Client: The target is a ribbon-helix-helix CopG domain-containing protein from Gammaproteobacteria.

Target sequence: MTERIRINLSVDKEMNDLLAELAELTGRPKTTIVKDFLDNMQPAMEMTRDGLKALKDNKSISPALQNMINLVEDGMKEMNEFNQEVK

Starting minibinder: MSIDEILKILKSQIKFVIDIIGGPGGSPEQVKKAEKKVDEYFDQVEKIKDKVEKNKDEQEKLLKLVIKNVKIMMERFIKSL

In silico complex, binder last:
Amino acid sequence: MTERIRINLSVDKEMNDLLAELAELTGRPKTTIVKDFLDNMQPAMEMTRDGLKALKDNKSISPALQNMINLVEDGMKEMNEFNQEVK
Amino acid sequence: MSIDEILKILKSQIKFVIDIIGGPGGSPEQVKKAEKKVDEYFDQVEKIKDKVEKNKDEQEKLLKLVIKNVKIMMERFIKSL
């Protein structure tokens, strides 16, 4: 049996209203909806942790942001090739 | 889970990584540029999704390509830090 640790969260009214609507539409508690979204984000959070650890050495992030732009442009080129192949 | 939900999660994941890592160390202008490029990528994906709406095989290939692209974007961004 896995032990569960509780955390306290405060959200604004707009977020709470959205969570309440999602809870009604899905039939699931608001806390379950939040947990599912956090679980889906776990890979990104782990990468962020690793990235933030690398930044502790005072490295400039400007080249990395340009690299992200370049990587997205590479993905756009590959997506355009896919588009040309589909009917 | 639908392709629309998967695409929104993937977009949120890469924007989250850009915001958290780029915000403290980068300029707001560079963060905005990177996020705008991501928006453009997913706008392109949406157009192709509409084009292949009636072909399940092409929808699966599209989704696999997006997952591959996003994984590479995030992994190599982190490694370039």
């Amino acid at each position: 049996m896995t032990e569960r640790i509780r955390i306290n969260l405060s959200v604004d009214k707009e977020m709470n209203d959205l969570l309440a609507e999602l809870a009604e539409l899905t039939g699931r508690p608001k806390t379950t909806i939040v947990k599912d979204f956090l679980d889906n984000m776990q890979p990104a959070m782990e990468m962020t942790r690793d990235g933030l650890k690398a930044l502790k050495d005072n490295k400039s992030i400007s080249p990395a942001l340009q690299n992200m732009i370049n990587l997205v442009e590479d993905g756009m080129k590959e997506m355009n090739e896919f588009n040309q192949e589909v009917k | 889970m639908s392709i629309d939900e998967i695409l929104k999660i993937l977009k949120s994941q890469i924007k989250f990584v850009i915001d958290i890592i780029g915000g403290p160390g980068g300029s707001p202008e560079q963060v905005k540029k990177a996020e705008k490029k991501v928006d453009e990528y997913f706008d392109q994906v949406e157009k192709i999704k509409d084009k292949v709406e009636k072909n399940k095989d092409e929808q699966e290939k599209l989704l696999k390509l997006v997952i591959k692209n996003v994984k590479i974007m995030m992994e190599r961004f982190i490694k370039s830090l």

Consultant: All structures and binding changes here are computed predictions, not laboratory measurements.

Client: Does Q30L+M73F make this binder stickier to the target?

Consultant: No, it is predicted to be about equally sticky, so the starting binder remains the working design. In binder helix 2, L30 still touches target S62 and L65 but cannot make glutamine's hydrogen bonds to S62. In helix 3, F73 adds target M68 and G75 to methionine's L71 and V72. The changes may offset each other, or both may matter little.

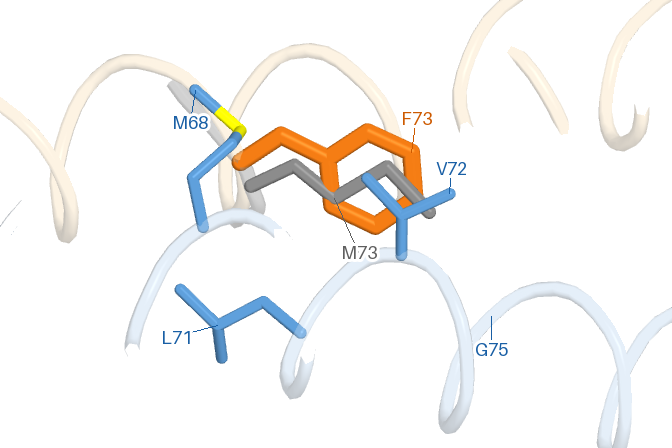
M73F beside target M68, L71, V72 and G75, with the old side chain gray, the new one orange and target residues blue. Here and below, any dashes link polar atoms that lie close in one sampled model; the description keeps to bonds found in a majority of the models.

Client: Any binding penalty from Q13E+L65D?

Consultant: Yes, a large predicted penalty. Q13, in binder helix 1, hydrogen-bonds to the backbone of target N40, while binder L65, in helix 3, lies against target E78, M79 and F82. The variant has no reliable placement. Plausibly, acids are costly to bury here, especially beside target E78.

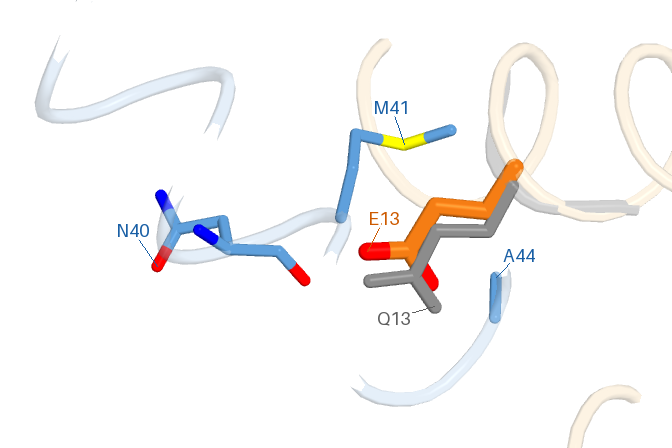
Q13E with target N40, M41 and A44.

Client: With K37F+I48K+E75D, does the binder become less sticky?

Consultant: Yes, less sticky in the model. In binder helix 2, F37 keeps lysine's neighbors but loses the salt bridge to target E73, and K48 brings charge against target M79 and F82. Either could hurt. Binder position 75 only grazes target M47, before and after.

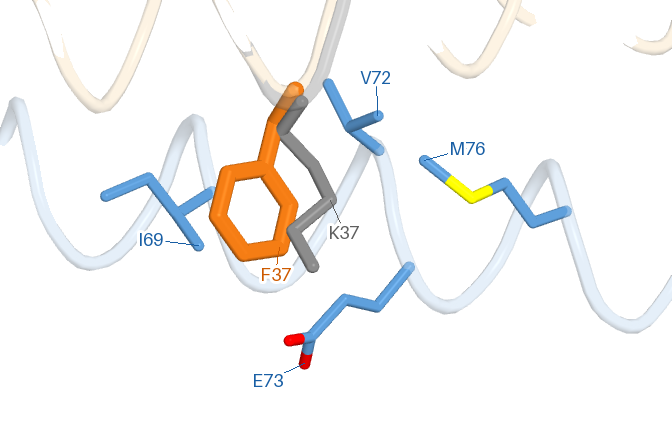
K37F with target I69, V72, E73 and M76.

Client: Is F16Q+Y41R+R76H likely to be harmful to binding?

Consultant: Yes, likely very harmful, with no dependable complex predicted. In the working design, binder F16 covers target M41, A44 and M45, Y41 covers target G75, M76 and M79, and R76 touches target L71. Polar replacements for both rings probably suit these methionine-rich patches poorly.

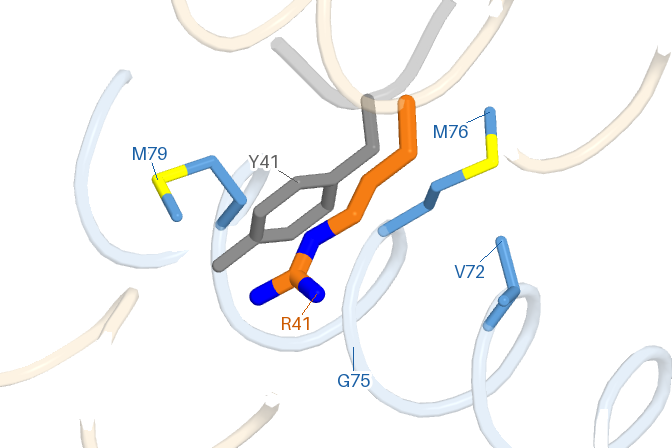
Y41R with target V72, G75, M76 and M79.

Client: Does I18W+Q44R make the binder stickier?

Consultant: No, it is predicted to be less sticky. Binder W18, in helix 1, touches target M68 just as isoleucine does, finding no new partner for its bulk. R44, in helix 2, trades a hydrogen bond to target M76's backbone for one to N80 and leaves M79, perhaps a poor exchange.

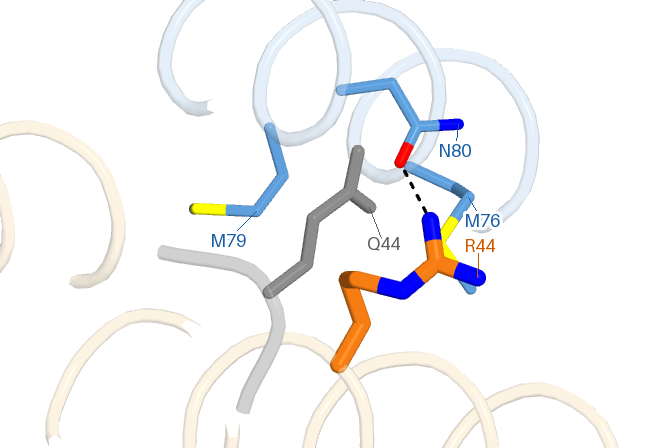
Q44R with target M76, M79 and N80.

Client: Any binding penalty from K61R+L62H?

Consultant: None; it's a predicted bonus, and this becomes the working design. In binder helix 3, R61 stays against target F82 and adds a salt bridge to E85, while H62 keeps leucine's contacts with target M79 and F82. The new charge pair is a plausible cause, though neither replacement appears alone.

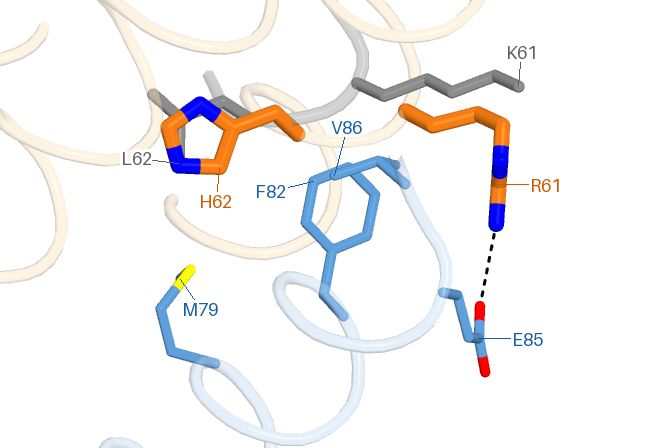
L62H and K61R with target M79, F82, E85 and V86.

Client: With F16Y+L81W, does the binder become less sticky?

Consultant: Yes, far less sticky in the prediction. Binder Y16 loses phenylalanine's steady hold on target M41, A44 and M45. At the binder's tail, W81 spreads over target A54, I61 and A64 but gives up G51 and a backbone hydrogen bond to K59. The added hydroxyl or the larger tail may disturb the fit.

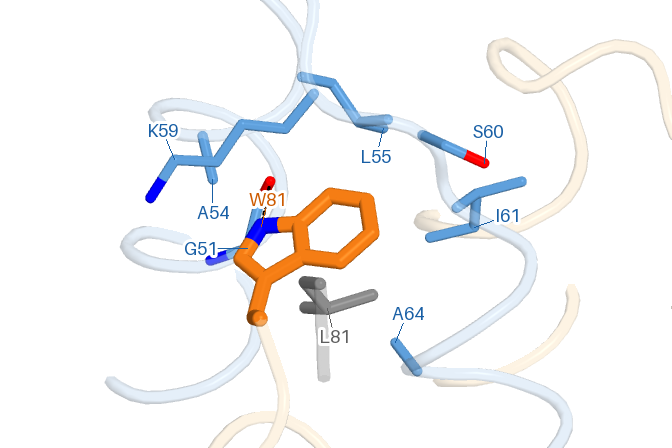
L81W with target G51, A54, K59, I61 and A64.

Client: Is A34S+Y41L likely to be harmful?

Consultant: Yes, the model suggests so. In binder helix 2, S34 only brushes target I69, which alanine rests against. L41 touches target V72 and M76 but loses the ring's contacts with G75 and M79. Both changes seem to weaken nonpolar coverage.

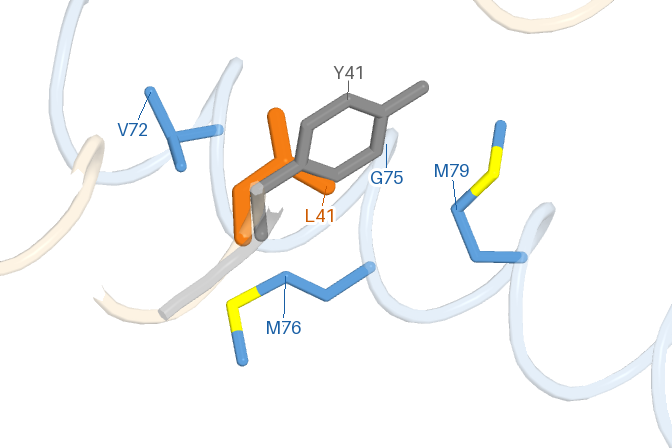
Y41L with target V72, G75, M76 and M79.

Client: Does F16Y+V17A+K37G make the binder stickier?

Consultant: No, much less sticky by prediction. Binder Y16 shifts from target M41, A44 and M45 to T48, A17 loses target A44, and G37 forfeits the salt bridge to target E73. Glycine may also destabilize the helix. Tyrosine at 16 again leaves its patch, making it suspect, though it is never isolated.

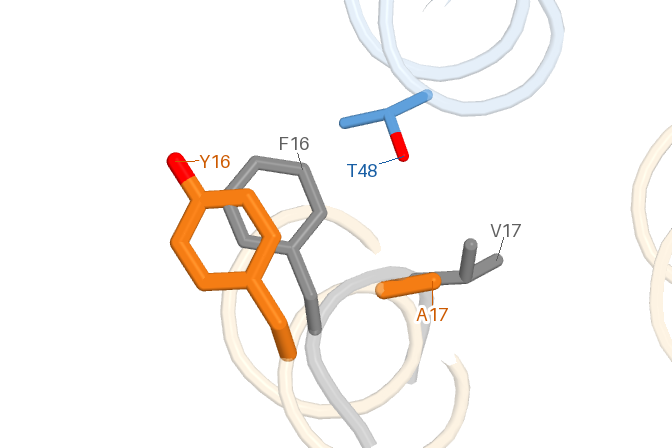
F16Y and V17A near target T48, with the old binder laid onto the new pose.

Client: Any binding penalty from A34L+I78V?

Consultant: None; the model shows a bonus, and both replacements join the working design. Binder L34 reaches target M68 as well as I69, plausibly filling nonpolar space that alanine leaves open. The smaller V78, in helix 3, keeps target M47 and exchanges G51 for D50.

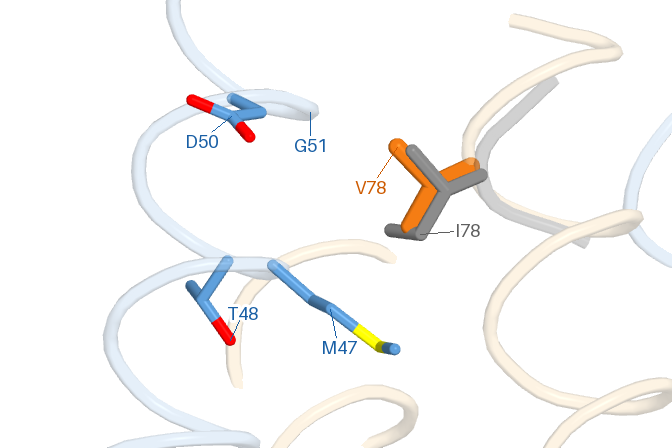
I78V with target M47, T48, D50 and G51.

Client: With L34I+V78A, does the binder become less sticky?

Consultant: Yes, it is expected to be less sticky. Binder I34 retains target M68 and I69 and adds L65, while A78 keeps target M47 but loses D50. Alanine may be too small, or isoleucine's branching near the backbone may fit less well.

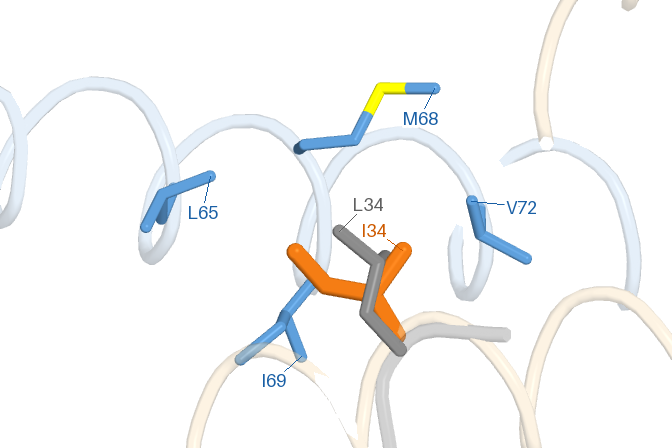
L34I with target L65, M68, I69 and V72.

Client: Is V38Y+E40Y likely to be harmful?

Consultant: Yes, harm is predicted. Both sit in binder helix 2. Y38 only skims target V72, as valine does, while Y40 settles against target M76, which glutamate hardly reaches. Elsewhere, binder I18 loses target M68 and K37 loses target V72, so the added bulk may shift the fit.

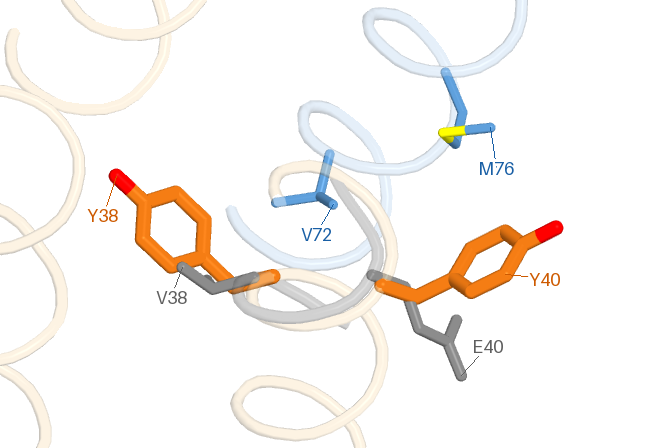
E40Y and V38Y with target V72 and M76.

Client: Does Q30L+M73Q make the binder stickier?

Consultant: No, about equally sticky in the model, so the working design stands. Binder L30 again gives up the hydrogen bonds to target S62, and Q73 keeps methionine's contacts with target L71 and V72. Both positions appear tolerant.

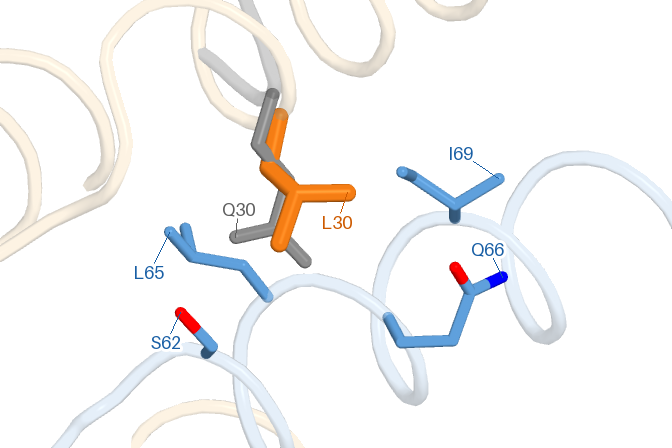
Q30L with target S62, L65, Q66 and I69.

Client: Any binding penalty from Q30L+Q44M?

Consultant: Yes, a predicted penalty. Binder L30 behaves as before. M44 touches target M76, M79 and N80 but lacks glutamine's hydrogen bond to the M76 backbone. Since Q30L appears in two neutral designs, Q44M is the likelier cause, and Q44R loses that same bond.

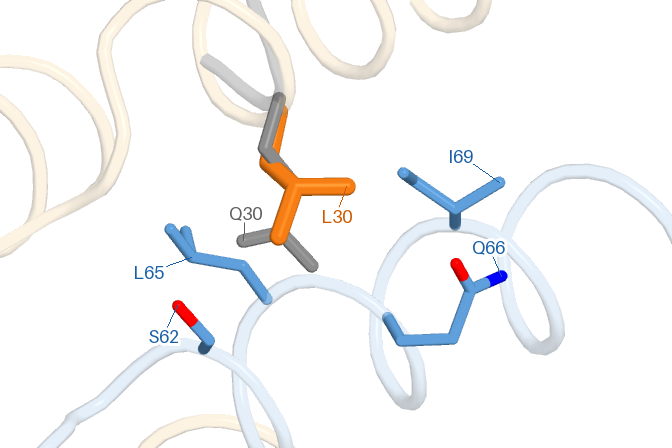
Q30L with target S62, L65, Q66 and I69.

Client: With Q13M+K51R, does the binder become less sticky?

Consultant: Yes, the prediction is less sticky. Binder M13 adds target M41 and P43 but loses the hydrogen bond to N40's backbone. R51, in helix 2, gains a hydrogen bond to target K87's backbone but no longer nestles against V86 and K87. The gains apparently fail to repay the losses.

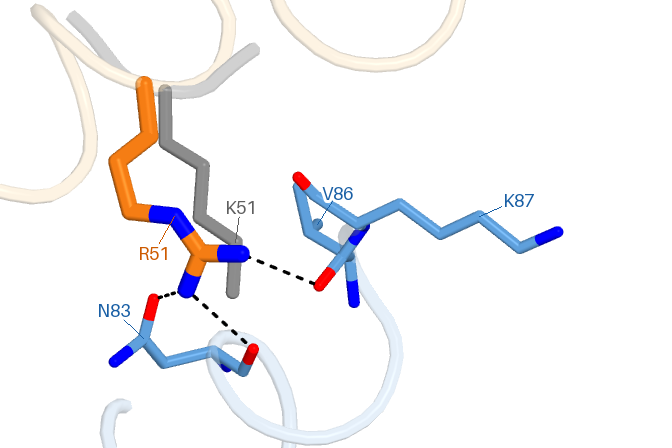
K51R with target N83, V86 and K87.

Client: Is K51E+R61A+L81E likely to be harmful?

Consultant: Yes, severely so in the model. Binder E51 loses the hydrogen bonds to target N83 and V86, A61 loses the salt bridge to target E85, and E81 abandons target G51, L55, K59 and I61. Glutamate probably suits neither backbone carbonyls nor a nonpolar patch.

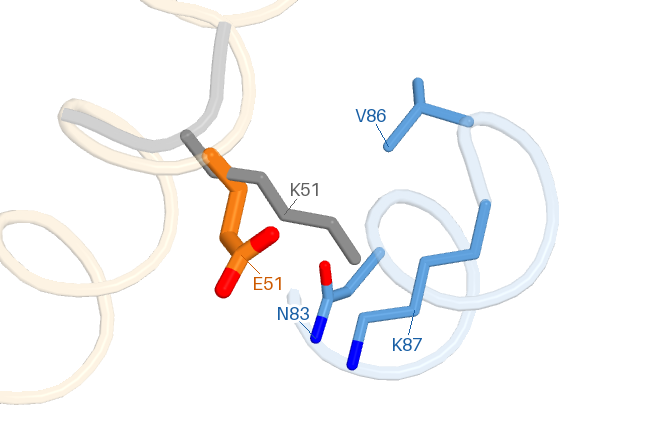
K51E with target N83, V86 and K87.

Client: Does V17L+I20T+Y41F make the binder stickier?

Consultant: Yes, it is predicted to be stickier, and it becomes the working design. In binder helix 1, L17 moves from target A44 to T48, which T20 touches just as isoleucine does. F41 keeps tyrosine's contacts with target G75, M76 and M79, so the hydroxyl seems dispensable. These contacts don't reveal which replacement helps.

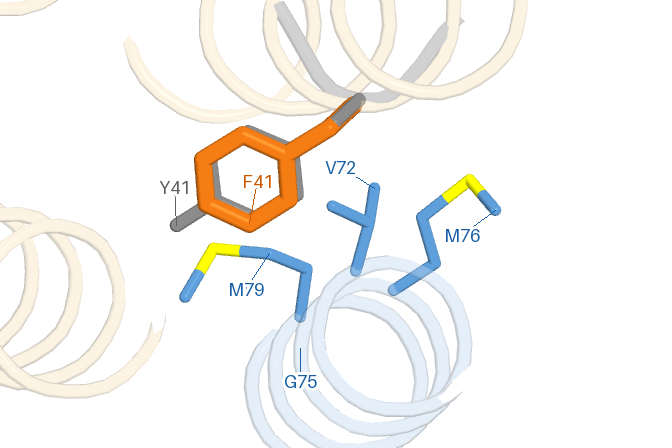
Y41F with target V72, G75, M76 and M79.

Client: Any binding penalty from I21V+S80N?

Consultant: Yes, a computed penalty. Binder V21, in helix 1, keeps target T48, G51 and L52 and adds L55, which binder L81 loses. N80, in binder helix 3, touches target A64 as serine does. Such small changes don't clearly explain the drop.

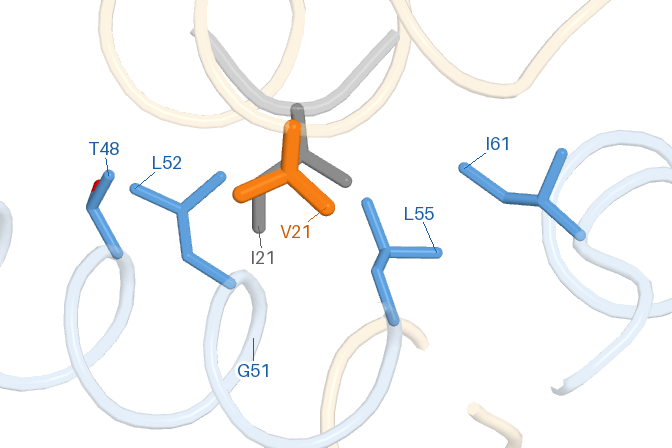
I21V with target T48, G51, L52, L55 and I61.

Client: With S12M+N69K, does the binder become less sticky?

Consultant: Yes, far less sticky in the prediction. Binder M12, in helix 1, loosens serine's contact with target M41. K69, in helix 3, loses the hydrogen bond to target E78 and lies against M79 and F82 instead of forming a salt bridge. Binder I14 and I18 also lose target M68, suggesting a wider shift.

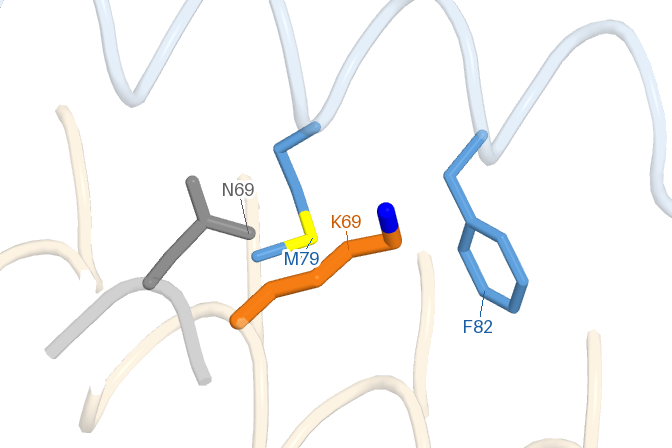
N69K near target M79 and F82, with the old binder laid onto the new pose.

Client: Which design is best overall?

Consultant: The one carrying V17L+I20T+A34L+Y41F+K61R+L62H+I78V. It is predicted to bind far better than the starting binder, with a confidently modelled interface.

Final sequence: MSIDEILKILKSQIKFLIDTIGGPGGSPEQVKKLEKKVDEFFDQVEKIKDKVEKNKDEQERHLKLVIKNVKIMMERFVKSL

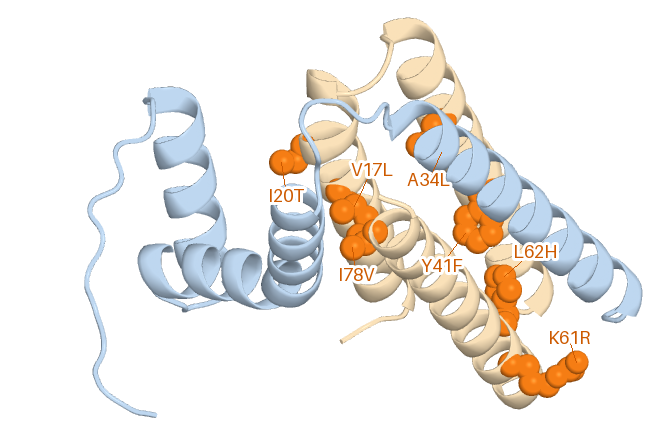
The whole final complex, with the target pale blue, the binder pale orange and side chains that differ from the start as orange spheres.

Client: What does this target want from a binder?

Consultant: The predictions favor nonpolar coverage of its methionine-rich helices. That means phenylalanine at binder 16 against target M41 and M45, an aromatic ring at 41 against M76 and M79, and leucine at 34 against M68 and I69. Aliphatic side chains at binder 48 and 65 cover target M79 and F82, and L81 meets target L55 and I61.

They also favor specific polar partners: binder Q13 and Q44 for the backbone of target N40 and M76, K51 for target N83 and V86, N69 for target E78, and K37 and R61 for target E73 and E85. Binder positions 30 and 73 look more forgiving.

Because every design combines replacements, these individual preferences are inferences. The predictions argue against charges on the nonpolar patches, tyrosine at binder 16, extra bulk at 18, 38 or 81, and giving up the hydrogen bonds of Q13, Q44 or N69 for more surface contact.